# Fitting a nanobody to a plasmid maintenance system killer protein

A phenylalanine projects from a helix of the target, an alphaproteobacterial plasmid maintenance system killer protein, with glutamates and small alanines nearby. The binder facing this mixed surface is a 124-residue nanobody. All outcomes here are predictions, drawn from complexes that are themselves modeled rather than measured.

Target: MEIESITDKALRRFFETGNAKGLVGDVNRLRKMLAFIAAAGSLDELSVPPNYGLHPLTGDRSGIWSMTVTRNWRLTVSINDEGALTDLNLEDYHGA

Starting binder: QVQLVETGGGLVQPGGSLRLSCAASGFNFSVFRFGWARQVPGKGLEWVSYIRTRGSSGYQSSVKGRFTISRDNAKSTVYLQMNSLKPEDTAVYYCARYSINKTDLYSVGSFDYWGQGTQVTVSS

This is the structural model for those sequences.
């Protein structure tokens, strides 16, 4: 799926340049996850790795999908009407 | 480091064809969008074409139907096939990579890395 925008500045720099300075979570896992996300053709393919834990958020965050990077960190993303991924973000997990 | 290297420019007669290549290195090629721009004498820098990660493309109206952008993810290479060339196509052609978070694919302001350029001259 095409990644159109990345909200987290360190994640965006890592995606654009490979520079991991300031990147939280697990850099090697994020590299693999970003490659997998970019190669996937649909949300159904993103749901296949069980350790990603892909699920939709609810309430005020409806329309946002979440994946597990580590115990404390999540990748979140929205999908626009053209099927591209927008506002990819790296969030501190607080428990919902 | 991000690097883009254009090749395939040269001198060609009107009505002729050229294929430009853009070899990319230092980043994950398959997840980026690319485009071509040209520096036309007297007109400045103008956008020519884009290609998205899955191959959908767009063109400036003056080249549509004559130019074809393509990509080969296995070779990390972007191509521009230029057919039915005209003297007004004479320019330095640049391969460029689109920045993430830039939504205007028709703007050269959306490119973050550029190649060195290759000269295309269409003349009798």
């Amino acid at each position: 799926m095409e990644i159109e925008s990345i909200t987290d500045k360190a994640l965006r720099r890592f995606f654009e340049t490979g520079n991991a300075k300031g990147l939280v979570g697990d850099v090697n896992r994020l590299r693999k996850m970003l490659a997998f996300i970019a190669a996937a053709g649909s949300l159904d393919e993103l749901s296949v790795p069980p350790n990603y834990g892909l699920h939709p958020l609810t309430g005020d965050r409806s329309g946002i999908w979440s994946m597990t990077v580590t115990r404390n960190w999540r990748l979140t993303v929205s999908i626009n009407d053209e099927g591209a991924l927008t506002d990819l973000n790296l969030e501190d997990y607080h428990g919902a | 480091q991000v690097q883009l290297v254009e090749t395939g420019g040269g001198l060609v007669q009107p009505g002729g064809s050229l294929r430009l290549s853009c070899a990319a290195s230092g980043f994950n090629f398959s997840v980026f969008r690319f485009g071509w721009a040209r520096q036309v004498p007297g007109k400045g820098l103008e956008w020519v074409s884009y290609i998205r990660t899955r191959g959908s493309s767009g063109y400036q109206s003056s080249v549509k139907g004559r130019f074809t952008i393509s990509r080969d993810n296995a070779k990390s290479t972007v191509y521009l096939q230029m057919n039915s060339l005209k003297p007004e196509d004479t320019a330095v052609y640049y391969c460029a990579r689109y920045s993430i978070n830039k939504t205007d694919l028709y703007s050269v302001g959306s490119f973050d890395y550029w190649g060195q350029g290759t000269q295309v001259t269409v003349s009798s």

Numbering runs sequentially along each chain, without an antibody scheme. Each mutant is made from and compared with the current lead, initially the starting binder.

## 1. F32G and S99G

Binder F32, in the CDR1 loop, rests against target F15 and E16, while binder S99, in CDR3, hydrogen-bonds to that same glutamate. Once both become glycine, binding is expected to decrease. No reliable pose emerges. Lost contacts or floppier loops could be responsible, and the two swaps cannot be separated.

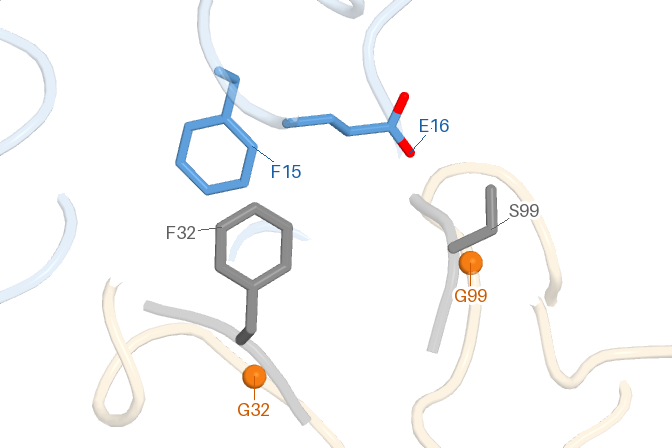
F32G and S99G beside target F15 and E16, with old side chains gray, new ones orange and target residues blue. In every panel, a dashed line is a polar contact in that particular model; the text goes by what most predictions agree on, which may be fewer bonds.

## 2. Y113S

Binder Y113, at the end of CDR3, has no lasting contact with the target. In a word, the prediction for serine is worse. The mutant cannot be placed confidently, and direct contacts do not explain the loss. The tyrosine may help support the loop.

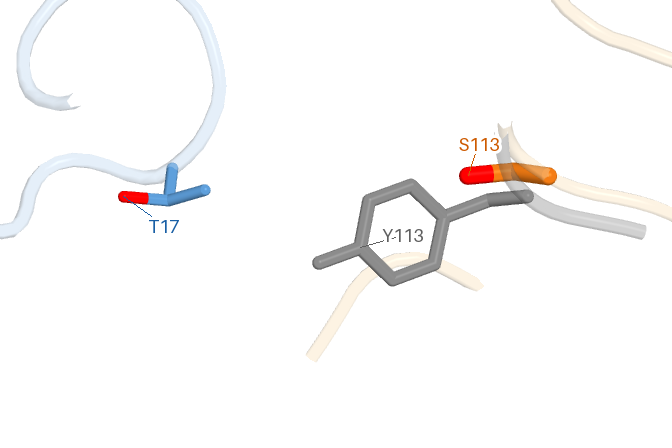
Y113S with target T17.

## 3. S99D

Aspartate replaces the binder serine that hydrogen-bonds to target E16. The swap greatly reduces predicted affinity and leaves no dependable pose. A likely cause is repulsion between two carboxylates where a hydroxyl once met one.

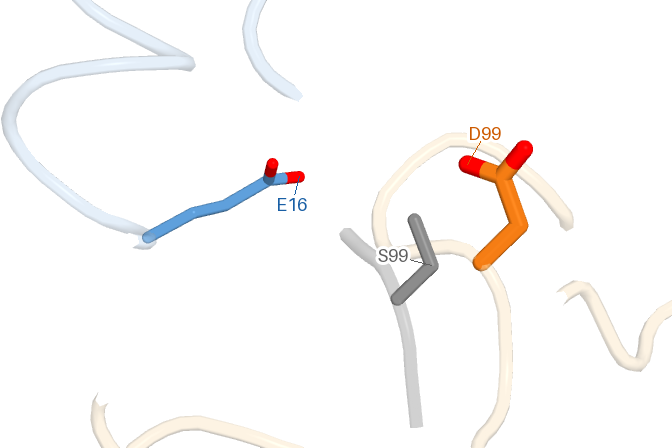
S99D with target E16.

## 4. V31L and S99Y

Binder V31, in CDR1, touches target F15 and A38, and binder S99 bonds to target E16. Both binder side chains are enlarged, and the modeled grip loosens sharply. No convincing complex forms. Crowding is plausible, though it could arise at either position.

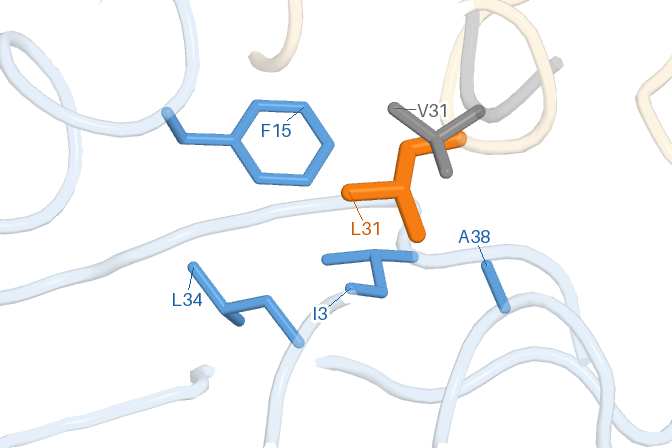
V31L among target I3, F15, L34 and A38.

## 5. S99T

Threonine adds a methyl group to binder S99, the partner of target E16. Taken on its own, S99T appears neutral for predicted binding, so the current lead stays.

The hydrogen bond survives. Elsewhere, binder R33 gains a salt bridge to target E2, and binder I100 leaves target S5. Of the replacements at position 99, only this small hydroxyl-bearing one holds level, suggesting that size and hydrogen bonding both matter.

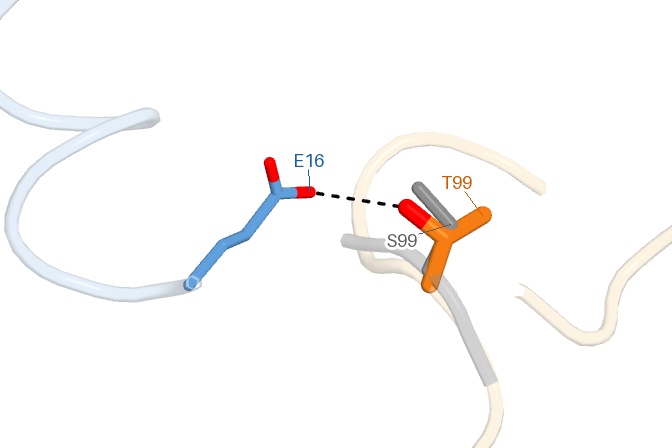
S99T with target E16.

## 6. N28L and T53V

Binder N28, in CDR1, has no steady partner. Binder T53, in CDR2, lies against target E2 and hydrogen-bonds to it through both backbone and side chain. Together the swaps increase predicted affinity, and both pass into the current lead.

The pose shifts. L28 meets target F14, R31 and L34, while V53 keeps the backbone bond and reaches target A38. Binder F27 now touches target T17 and binder R33 pairs with target E2, although binder R52 loses its salt bridge to target E4. Burial of more nonpolar surface probably helps, but neither swap can take sole credit.

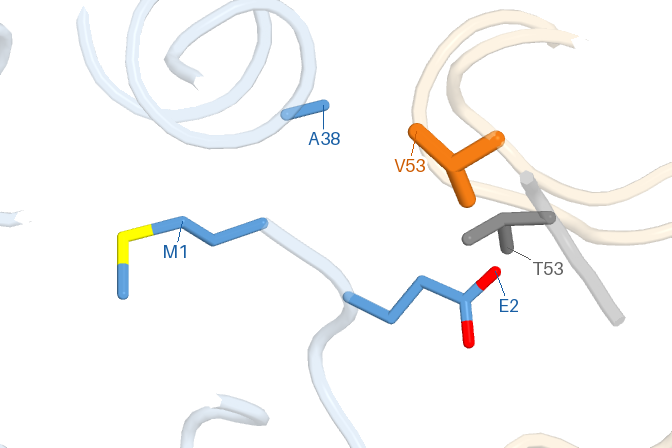
T53V near target M1, E2 and A38.

## 7. R54F

Binder R54, in CDR2, hydrogen-bonds to the backbone of target A39 and lies along target A40 and G41. With phenylalanine there, binding is expected to fall steeply. The pose becomes uncertain, perhaps because the ring cannot donate arginine's hydrogen bond at this helix end.

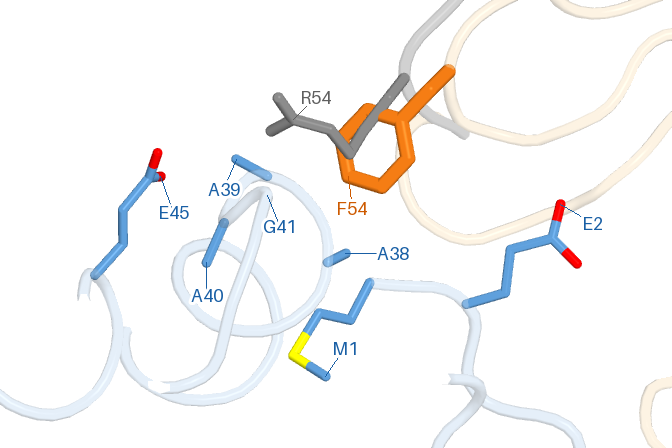
R54F with target residues including A39, A40 and G41.

## 8. F27H and I100R

Binder F27, in CDR1, leans on target T17, and binder I100, in CDR3, on target I6 and F15. In short, the prediction for this pair is far worse. No trustworthy pose results. A long, charged arginine may fit poorly against nonpolar neighbors, though the histidine could contribute too.

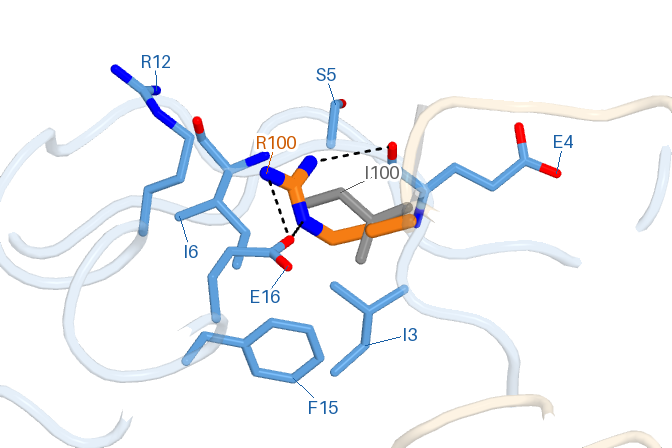
I100R with target residues including I6, R12 and F15.

## 9. L28W and I100V

Binder L28, against target F14, R31 and L34, grows, while binder I100, against target I6 and F15, shrinks. The swaps reduce predicted affinity.

W28 trades target F14 for F15, and V100 adds contacts with target S5 and E16. However, binder F27 parts from target T17, and binder V53 loses its backbone bond to target E2. Local gains may come at the expense of fit elsewhere.

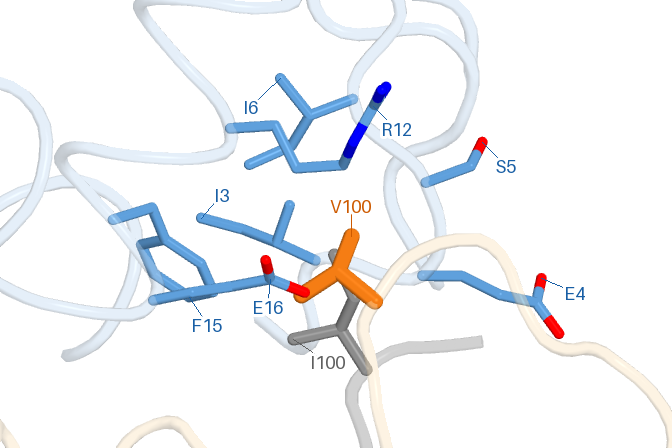
I100V with target residues including S5, I6, F15 and E16.

## 10. N101D

Binder N101, in CDR3, only grazes target E4. It is altered to aspartate, and the predicted grip tightens. This mutant becomes the current lead.

D101 still only brushes that glutamate, so its own contacts do not explain the gain. Binder L28 now meets target F15 and forms a backbone hydrogen bond with it, and binder R33 adds a salt bridge to target E4, while binder I100 leaves target I6. The benefit may be indirect, through the seating of the loops.

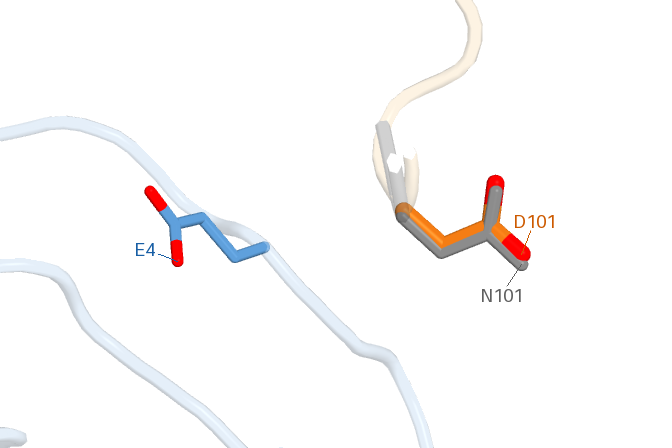
N101D with target E4.

## 11. I100W

Binder I100 now sits against target E4 and F15. Taken on its own, tryptophan here appears to disfavor modeled binding strongly.

W100 spreads onto target S5, I6, R12 and E16, hydrogen-bonding to the last. Yet the newly gained backbone bond of binder L28 and salt bridge of binder R33 both disappear. The bulky ring probably displaces other loops, so a residue can touch more of the target while the whole fits less well.

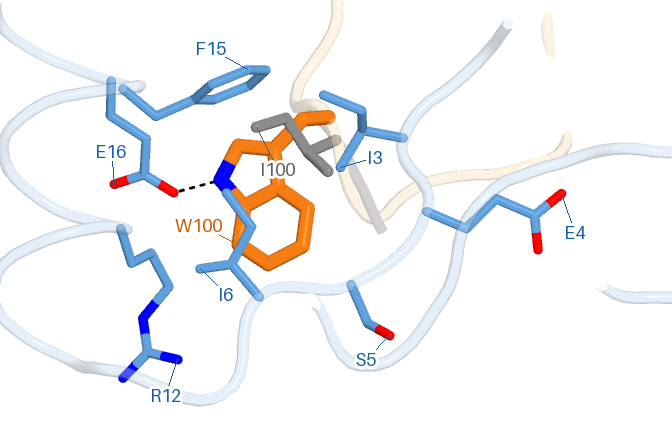
I100W with target residues including E4, R12, F15 and E16.

## 12. S30V

Binder S30, in CDR1, scarcely reaches target A35 and A38. The change to valine increases predicted affinity and is carried into the current lead.

V30 settles against target A35, whose methyl group plausibly suits a nonpolar partner better than a hydroxyl. Binder D101 also gains a salt bridge to target R12, and binder F27 reaches target E16. These gains apparently outweigh binder L28 leaving target F14 and binder D112 approaching the like charge of target E16.

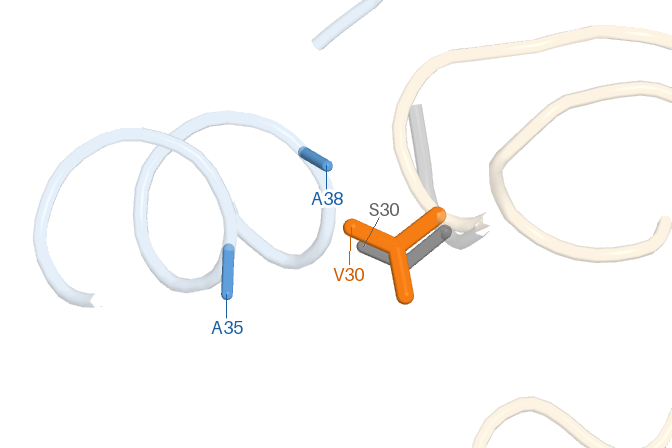
S30V beside target A35 and A38.

## 13. L28D and I100L

Binder L28 contacts target F15 and L34, and binder I100 contacts target I3, E4 and F15. Once both swaps are made, binding is expected to drop sharply.

The pose moves, leaving D28 without a stable partner and pulling binder F27 and V30 off their contacts. L100 still engages target I6, R12, F15 and E16. A charge on the nonpolar patch is the likelier culprit, although neither swap is tested alone.

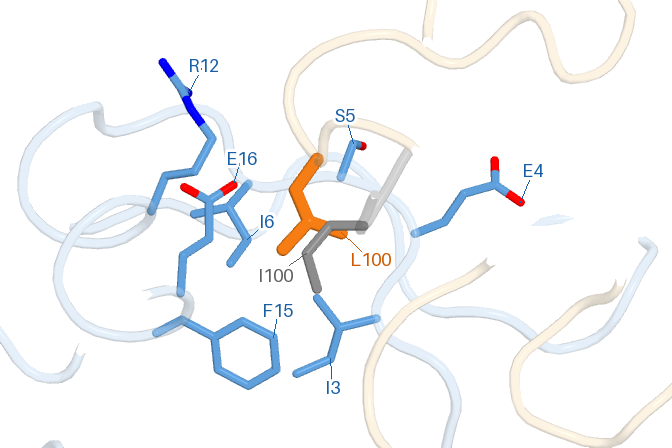
I100L with target residues including I6, R12, F15 and E16.

## 14. V53T and D101N

These swaps restore two starting residues. Binder V53 touches target E2 and A38, and binder D101 pairs with target R12. The predicted verdict, in a word, is worse.

T53 keeps its backbone bond but loses target A38. N101 gives up the salt bridge, and binder R33 loses its own to target E4. The result agrees with the earlier benefit of N101D but does not isolate the valine's contribution.

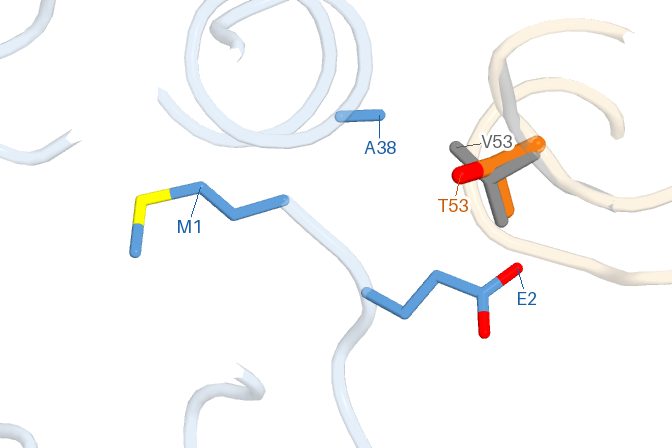
V53T near target M1, E2 and A38.

## 15. V53K

Lysine replaces binder V53, which sits against target E2 and A38. The swap severely reduces computed affinity, and no credible pose remains. Although the nearby glutamate offers an opposite charge, the space seems to suit compact side chains such as valine or threonine.

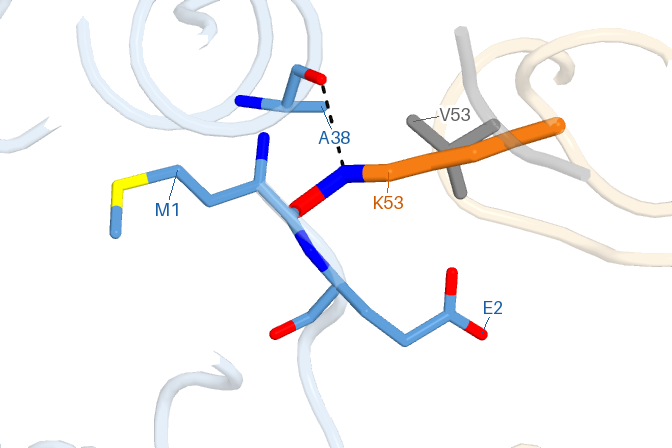
V53K near target M1, E2 and A38.

## 16. F27S

Binder F27 covers target E16 and T17. The change to serine decreases predicted affinity.

S27 retains only target T17. Binder L28 slips from target F15 toward F14 and R31, losing its backbone bond, and binder D101 separates from target R12. The ring may therefore help hold CDR1 in position.

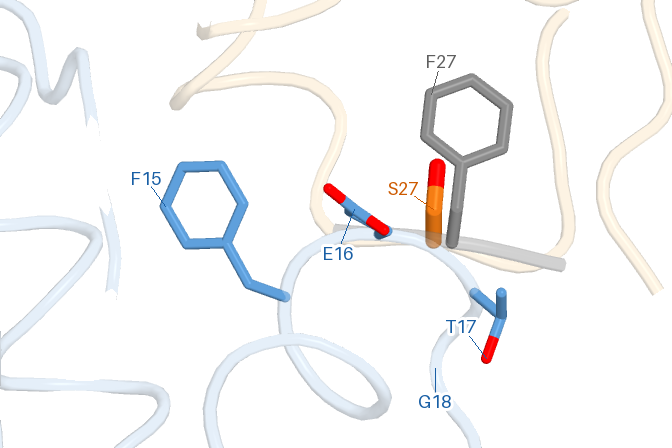
F27S beside target F15, E16, T17 and G18.

## What this target wants

The best design carries N28L, S30V, T53V and N101D. It is predicted to bind far better than the start, with a confidently modeled interface.

Final binder: QVQLVETGGGLVQPGGSLRLSCAASGFLFVVFRFGWARQVPGKGLEWVSYIRVRGSSGYQSSVKGRFTISRDNAKSTVYLQMNSLKPEDTAVYYCARYSIDKTDLYSVGSFDYWGQGTQVTVSS

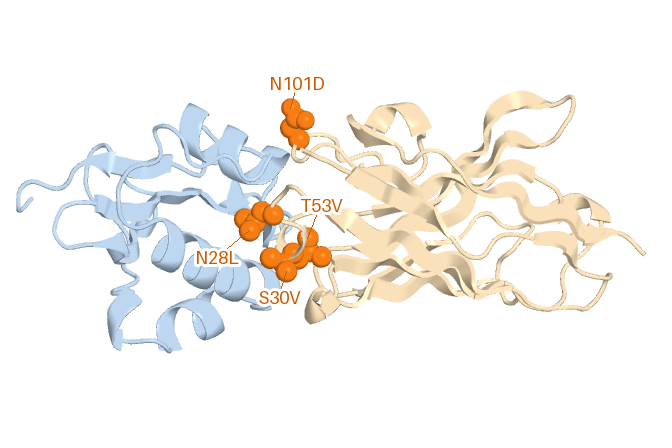
The final complex, with the target pale blue, the binder pale orange and side chains that differ from the start as orange spheres.

The predictions favor nonpolar cover for target F15, supplied by binder L28, V31, F32 and I100. Around this center they favor an aromatic ring at binder position 27 and compact nonpolar residues at 30 and 53, facing target A35 and A38.

Polar contacts complete the modeled interface. Binder R33 pairs with target E2 and E4, binder R52 with target E2, and binder D101 with target R12. Binder R54 and R97 hydrogen-bond to the target backbone at A39 and E16, respectively. Binder position 99 fares best as serine or threonine.

In the binder, the predictions argue against aspartate at 99, lysine at 53, phenylalanine at 54, tryptophan at 100, and serine at 27 or 113. Less certainly, they disfavor a negative charge at 28. Overall, they favor side chains that fit their own patch while leaving the other loops in place.